Nanobody substitutions against a Fusarium chromo domain-containing protein

Target, a chromo domain-containing protein from Fusarium: MPNDDIVSQTITQKARDVSPASKEGVEWKIIDHKTETRDNVEIITVEPTVQGPYVLLRVEFKKPDSRHTLVHWFTERDIHLKNEQKLLSYWEKQGGRQRAVELPSDVVHLLRITRERVVKRDLGYGTKQYLVQFVGSPASQSEWWWASTVKETYIELYEEWVARARASN

Starting nanobody (VHH), numbered sequentially along the chain: QVQLQESGGGLVQAGGSLRLSCAASGFTFRFIPAGWYRQAPGKEREFVAWIGPLGATNYADSVKGRFTISRDNAKNTVYLQMNSLKPEDTAVYYCARERSPSADAGLYWGQGTQVTVSS

Predicted structure:
């Protein structure tokens, strides 16, 4: 029966409502992971992604005044943005993300743009490049991508970067 | 090992059409920019057309309106439809593809295919 979209939207809404980021003493941990292979990626999260498949993390947490343990699935990107150290520590415990994750080797997801540079060679792309960090990876593994590629495939990250640069003026 | 194989070149009368194909094998990334360059005798290689991972296109001014780049990701192939050909389009046409989305990875190049446009 076609109820996966309703469950997916509930997971996404709960990720927003119950963000694990240090709100009023909420304790949480990552207890499992899985790869989602469905193409309807935008339903699970509002964060930018242009392609499936992607990684989901199962998070266990308690609200401050509750005796109940809640368990929900979140996108890896949401968890990475909330607490990078917990995510990277989880992958280390799993023996490394690459081994633990069942993504095709040519599938990557961008976490954020952190720097910008201009280069002289224009091969038809323009001359601007962005330093991009990948979901599930430390900043030390960032790569320079052409800005035109990031704009085409990750428009929300591009727009966030432009807005951030404007605010810094 | 990544290999690029161009096809579809040849001799054609001015005003005619040709369709170039570039098939790729050994790729580890599906969403990679690719394009076409050309080099006439005694001239530097010049940009012709480029297509982004999701189909965004860019063209040299000299070919806009006459050439169309496209891609078929399921077949890992890039095409260049060349209409209204002119003698000035005579060149060896090279397919090029990023090694990865990383700007520092460099390009793979094909061997080239000759296009000759007679008046």
């Amino acid at each position: 029966m076609p109820n996966d979209d309703i469950v997916s939207q509930t997971i996404t809404q709960k990720a927003r409502d119950v963000s694990p980021a240090s709100k009023e003493g909420v304790e949480w941990k990552i207890i499992d992971h899985k790869t989602e292979t469905r193409d309807n990626v935008e339903i699970i999260t509002v964060e930018p992604t242009v392609q499936g498949p992607y990684v989901l993390l199962r998070v266990e947490f308690k609200k401050p005044d509750s005796r109940h343990t809640l368990v929900h699935w979140f996108t890896e990107r949401d968890i990475h943005l909330k607490n990078e150290q917990k995510l990277l520590s989880y992958w280390e415990k799993q023996g490394g993300r690459q081994r633990a994750v069942e993504l095709p080797s040519d599938v990557v997801h961008l976490l954020r743009i952190t720097r910008e540079r201009v280069v002289k060679r224009d091969l038809g792309y323009g001359t601007k490049q962005y330093l991009v960090q990948f979901v599930g990876s430390p900043a030390s593994q960032s790569e320079w991508w052409w800005a035109s590629t990031v704009k085409e495939t990750y428009i929300e990250l591009y727009e966030e970067w432009v807005a951030r640069a404007r605010a810094s003026n | 090992q990544v290999q690029l194989q161009e096809s579809g070149g040849g001799l054609v009368q001015a005003g005619g059409s040709l369709r170039l194909s570039c098939a790729a094998s050994g790729f580890t990334f599906r969403f990679i920019p690719a394009g076409w360059y050309r080099q006439a005798p005694g001239k530097e290689r010049e940009f012709v057309a480029w297509i982004g991972p999701l189909g965004a296109t860019n063209y040299a001014d000299s070919v806009k309106g006459r050439f169309t780049i496209s891609r078929d990701n399921a077949k890992n192939t890039v095409y260049l439809q060349m209409n209204s050909l002119k003698p000035e389009d005579t060149a060896v046409y090279y397919c090029a593809r990023e090694r990865s989305p990383s700007a520092d990875a460099g390009l793979y190049w094909g061997q080239g295919t000759q296009v000759t446009v007679s008046s």

All structures and binding effects here were computed rather than measured, so they may be mistaken.

1. P53K left computed binding about the same, and the starting sequence remained the working design. In the binder's CDR2, Pro53 had rested against target Thr153. Lysine kept that contact and added a backbone hydrogen bond to target Glu152. However, the pose shifted, and the losses included binder Arg30's salt bridge to target Asp106 and binder Glu98's hydrogen bond to target Trp146, so the changes may have cancelled out.

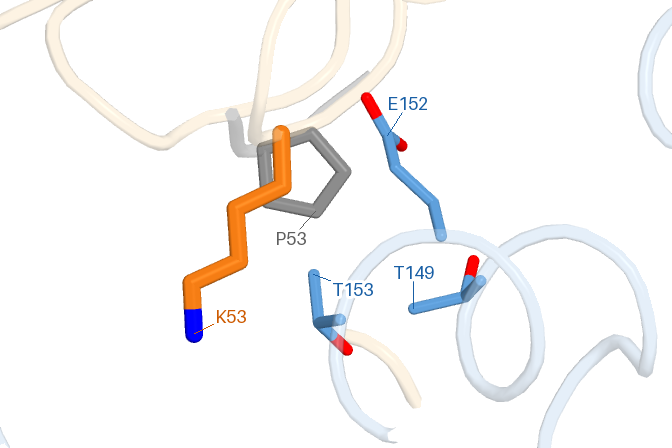
P53K beside target Thr149, Glu152 and Thr153, with the old side chain gray, the new one orange and target residues blue. These views use one predicted model apiece and draw its polar contacts as dashes; a bond that most other predictions lack is treated as absent in the text.

2. G55R with A103D was predicted to diminish binding sharply, and no reliable pose emerged. The backbone of CDR2 Gly55 had bonded to target Glu152, while CDR3 Ala103 had nestled against target Gln129, Trp145 and Trp146 and paired its backbone with Trp144. Burying aspartate beside those rings would probably be costly, though either substitution could have been responsible.

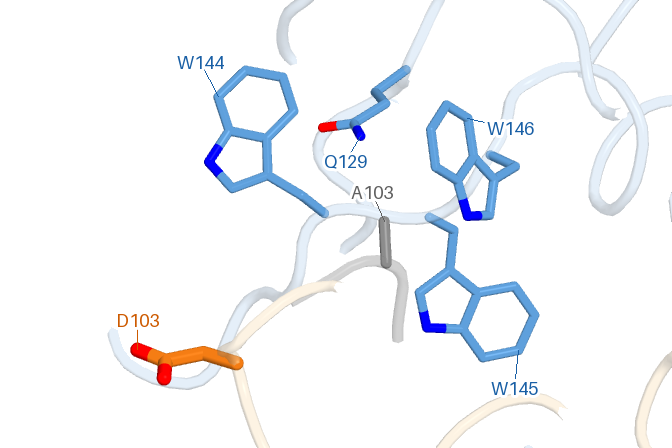
A103D laid onto the earlier pose, with target Gln129, Trp144, Trp145 and Trp146.

3. With G55D alone, computed binding went down steeply. The binder could not be placed with confidence, but the old backbone bond suggested a reason: aspartate would bring a negative charge next to target Glu152, and the turn might also need glycine's flexibility.

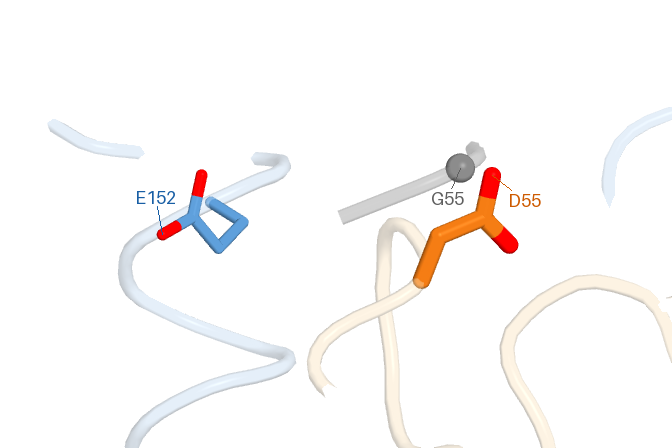
G55D beside target Glu152.

4. T28S plus G52R was disfavored by the calculation. CDR1 Thr28 had only grazed target Ser105 and Asp106, and CDR2 Gly52 had just reached target Glu152. Arginine may have lacked room, but with two substitutions and an uncertain pose, the cause stayed open.

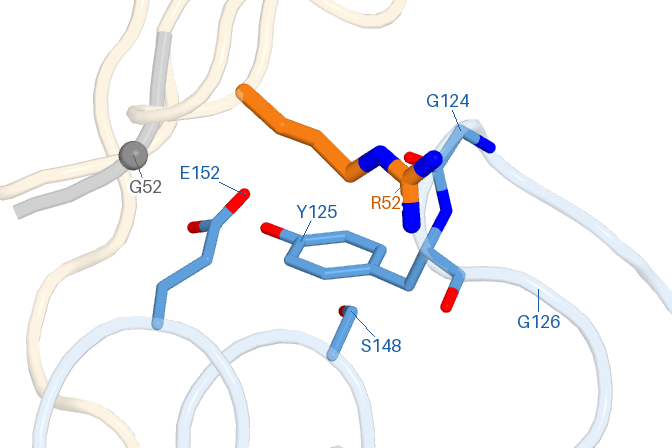
G52R among target Gly124, Tyr125, Ser148 and Glu152.

5. The predicted effect of R30S was negative, with no dependable pose. Serine was too short and lacked the charge to replace CDR1 Arg30's salt bridge with target Asp106. That loss plausibly contributed, although design 1 had shed the same bridge at no net cost.

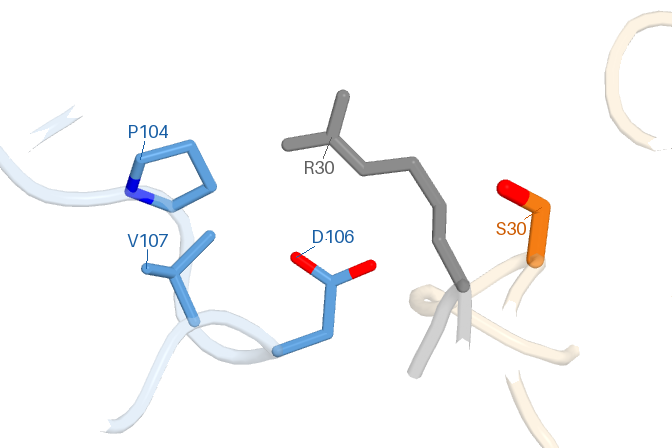
R30S overlaid on the earlier pose near target Pro104, Asp106 and Val107.

6. The P53A design was predicted to bind far more weakly, and its placement was unclear. Binder proline and lysine had both reached target Thr153, so alanine may have been too small. Losing proline's rigidity seemed an incomplete explanation, since lysine had been tolerated.

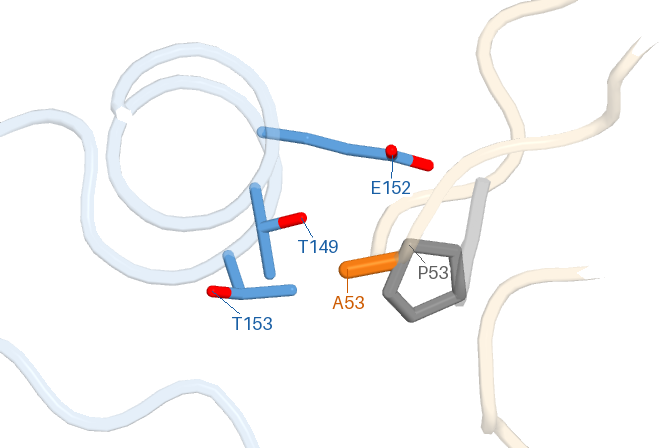
P53A laid onto the earlier pose beside target Thr149, Glu152 and Thr153.

7. F29R with D104Y sent computed binding far down and left the pose unresolved. CDR1 Phe29 had leaned on target Asp106, and CDR3 Asp104 had formed a salt bridge with target Arg117. Tyrosine removed that charge and added bulk, a likely penalty that could not be separated from the effect of F29R.

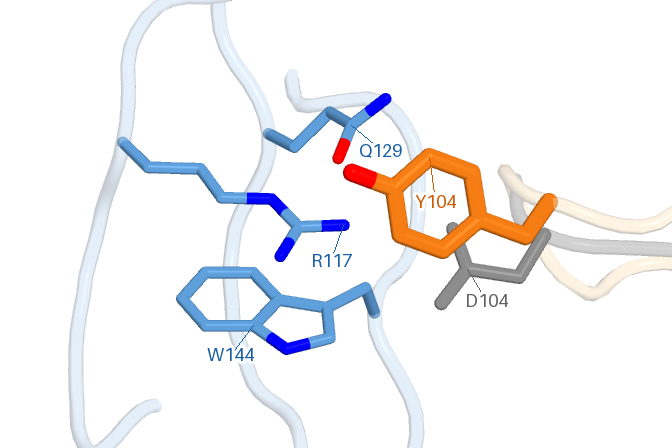
D104Y near target Arg117, Gln129 and Trp144.

8. The calculation strongly disfavored S102L with D104L, giving no trustworthy complex. Binder Ser102 had skimmed the target strand from Glu143 to Trp145, where leucine might have crowded it. This was also the second pair to remove the acid facing target Arg117, which suggested, without proving, that the salt bridge mattered.

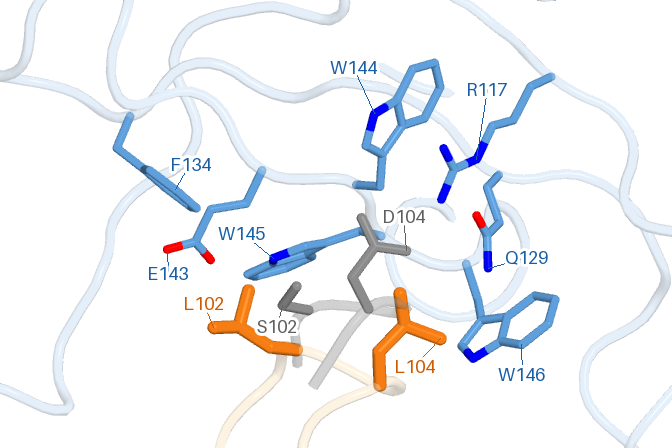
S102L and D104L with target Arg117, Gln129, Phe134 and Glu143 through Trp146.

9. W50L plus A103I had a strongly negative predicted effect, without a settled pose. CDR2 Trp50 had lain against target Tyr125, and leucine offered less surface. Branched isoleucine may also have overfilled binder Ala103's spot beside the target tryptophans. Like every substitution so far, both were dropped.

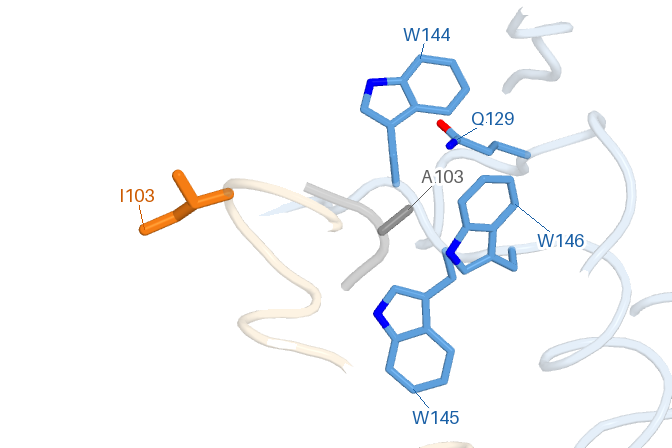
A103I overlaid on the earlier pose against target Gln129 and Trp144 through Trp146.

10. E98Q was predicted to boost binding and entered the working design. CDR3 Glu98 had hydrogen-bonded to target Tyr125 and Trp146, and glutamine kept only the Trp146 bond. Elsewhere, binder Phe47 gained contact with target Leu123, and binder Trp50 with target Gly124. A neutral amide was probably cheaper to bury among aromatic rings than a carboxylate, while still able to hydrogen-bond.

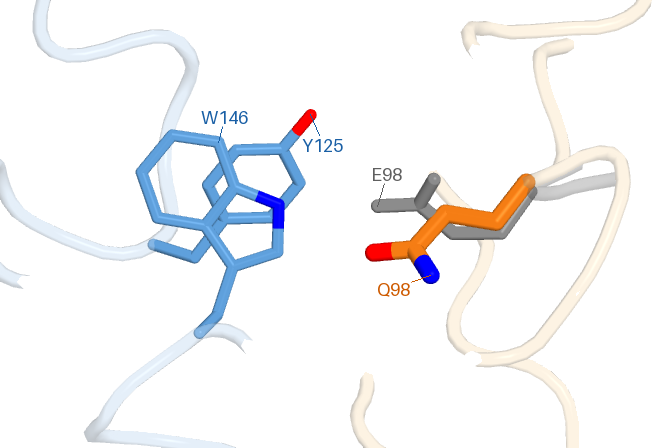
E98Q beside target Tyr125 and Trp146.

11. G52A with L54F was predicted to diminish binding greatly and was set aside. Binder Leu54 had fitted against Glu152 and Thr153 on the target helix, with its backbone bonded to Glu152 and binder Gly52 close by. Both substitutions added bulk and may have crowded CDR2, though the variant's pose was too uncertain to show it.

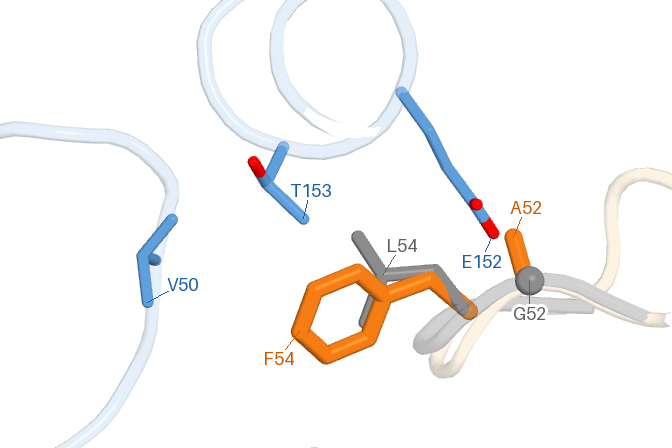
L54F and G52A laid onto the earlier pose near target Val50, Glu152 and Thr153.

12. Computed binding went down sharply with S102T, so serine stayed. In the working design, binder Ser102 sat against target Glu143, whereas the variant had no reliable placement. Threonine added only a methyl group, but branching so near the backbone may have disturbed the neighboring bond between binder Ala103 and target Trp144.

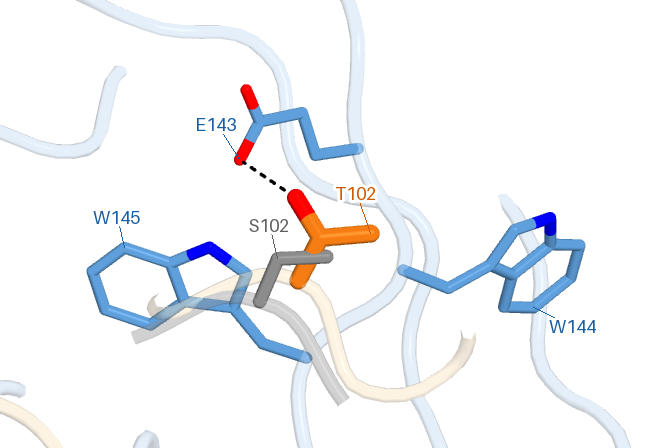
S102T alongside target Glu143, Trp144 and Trp145.

13. F31V with R99K was favored by the calculation, and both were carried forward. In CDR1, Phe31 had by then only brushed target Gln51, while the smaller valine settled against it. Neither arginine nor lysine at CDR3 position 99 held a steady target contact, and binder Pro53 lost contact with target Thr153. The gain could have come from a closer CDR1 fit or an indirect effect on CDR3.

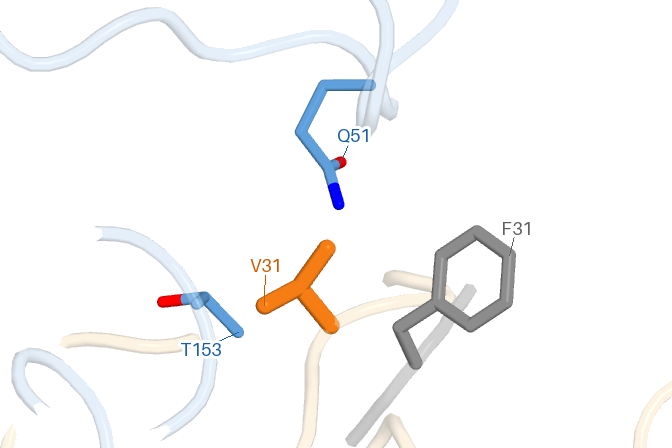
F31V near target Gln51 and Thr153.

14. With V31N and P101F, the binder was predicted to bind more tightly and became the working design. CDR3 Pro101 had touched only target Trp145, but phenylalanine spanned Val108, Trp145 and Thr149. Binder Asn31 left target Gln51 and barely reached Asp106. Binder Pro53 traded target Glu152 for Thr153, while binder Pro33 lost target Tyr125 and binder Gln98 lost its bond to target Trp146. The ring's broader hydrophobic contact seemed the likelier source of the gain, although this pair did not isolate it.

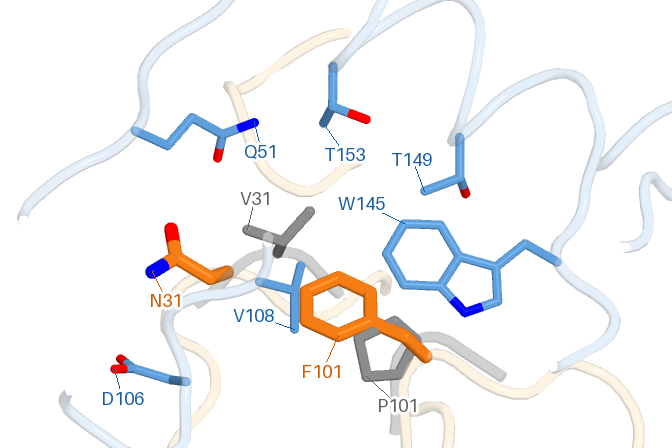
P101F and V31N with target Gln51, Asp106, Val108, Trp145 and Thr149.

15. For P53Y plus A56N, the predicted effect was strongly negative, and neither was kept. Binder Tyr53 touched target Thr153 and made a backbone bond to Glu152, but lacked proline's contact with Thr149. Binder Asn56 retained alanine's contacts with target Glu152 and added a hydrogen bond, while binder Leu54 came off target Thr153. The larger residues may have strained the loop, but these contacts did not explain so large a drop.

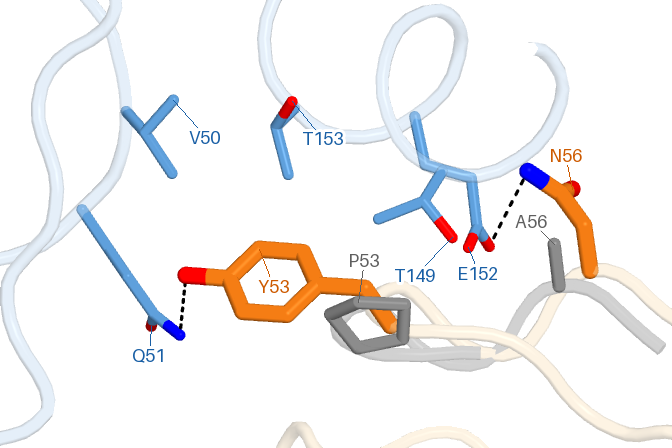
P53Y and A56N near target Thr149, Glu152 and Thr153.

16. F101I was predicted to diminish binding, so phenylalanine stayed. Isoleucine still met target Trp145 and Thr149 but missed Val108, and new contacts elsewhere, including binder Tyr37 against target Leu123, did not compensate. This single substitution suggested that the patch rewarded the reach and flat face of an aromatic ring beyond hydrophobicity alone.

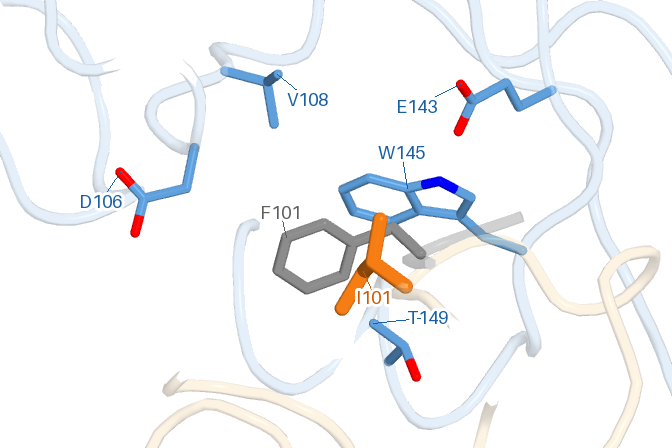
F101I with target Val108, Trp145 and Thr149.

Design 14 was the best overall and was predicted to bind far more tightly than the start. Its net substitutions were F31N, E98Q, R99K and P101F.

Final sequence: QVQLQESGGGLVQAGGSLRLSCAASGFTFRNIPAGWYRQAPGKEREFVAWIGPLGATNYADSVKGRFTISRDNAKNTVYLQMNSLKPEDTAVYYCARQKSFSADAGLYWGQGTQVTVSS

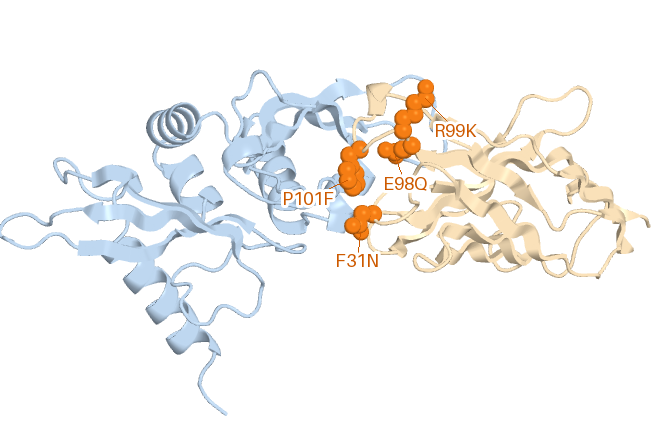
The whole final complex, with the target pale blue, the binder pale orange and side chains that differ from the start as orange spheres.

In CDR3, the predictions favored an aromatic ring at binder position 101, covering target Val108, Trp145 and Thr149. They preferred neutral glutamine to glutamate at 98, which in the final model touched and hydrogen-bonded to target Tyr125. They also favored keeping small Ser102 and Ala103 along the target's tryptophan-rich strand, and the salt bridges from binder Arg30 to target Asp106 and binder Asp104 to target Arg117. The evidence for positions 103 and 104, like that for 31 and 99, came only from paired substitutions.

In CDR2, the calculation favored a compact loop from Gly52 through Ala56, with Pro53 and Leu54 against the target helix and backbone groups bonding to target Glu152. Binder Tyr37, Phe47, Trp50 and Asn58 held the target loop at Leu123 and Gly124 through aromatic packing and hydrogen bonds. On these predictions, the things to avoid were an acid at binder position 55, alanine at 53, branching at 102, loss of either salt-bridging side chain, and most added bulk in CDR2 or at 103.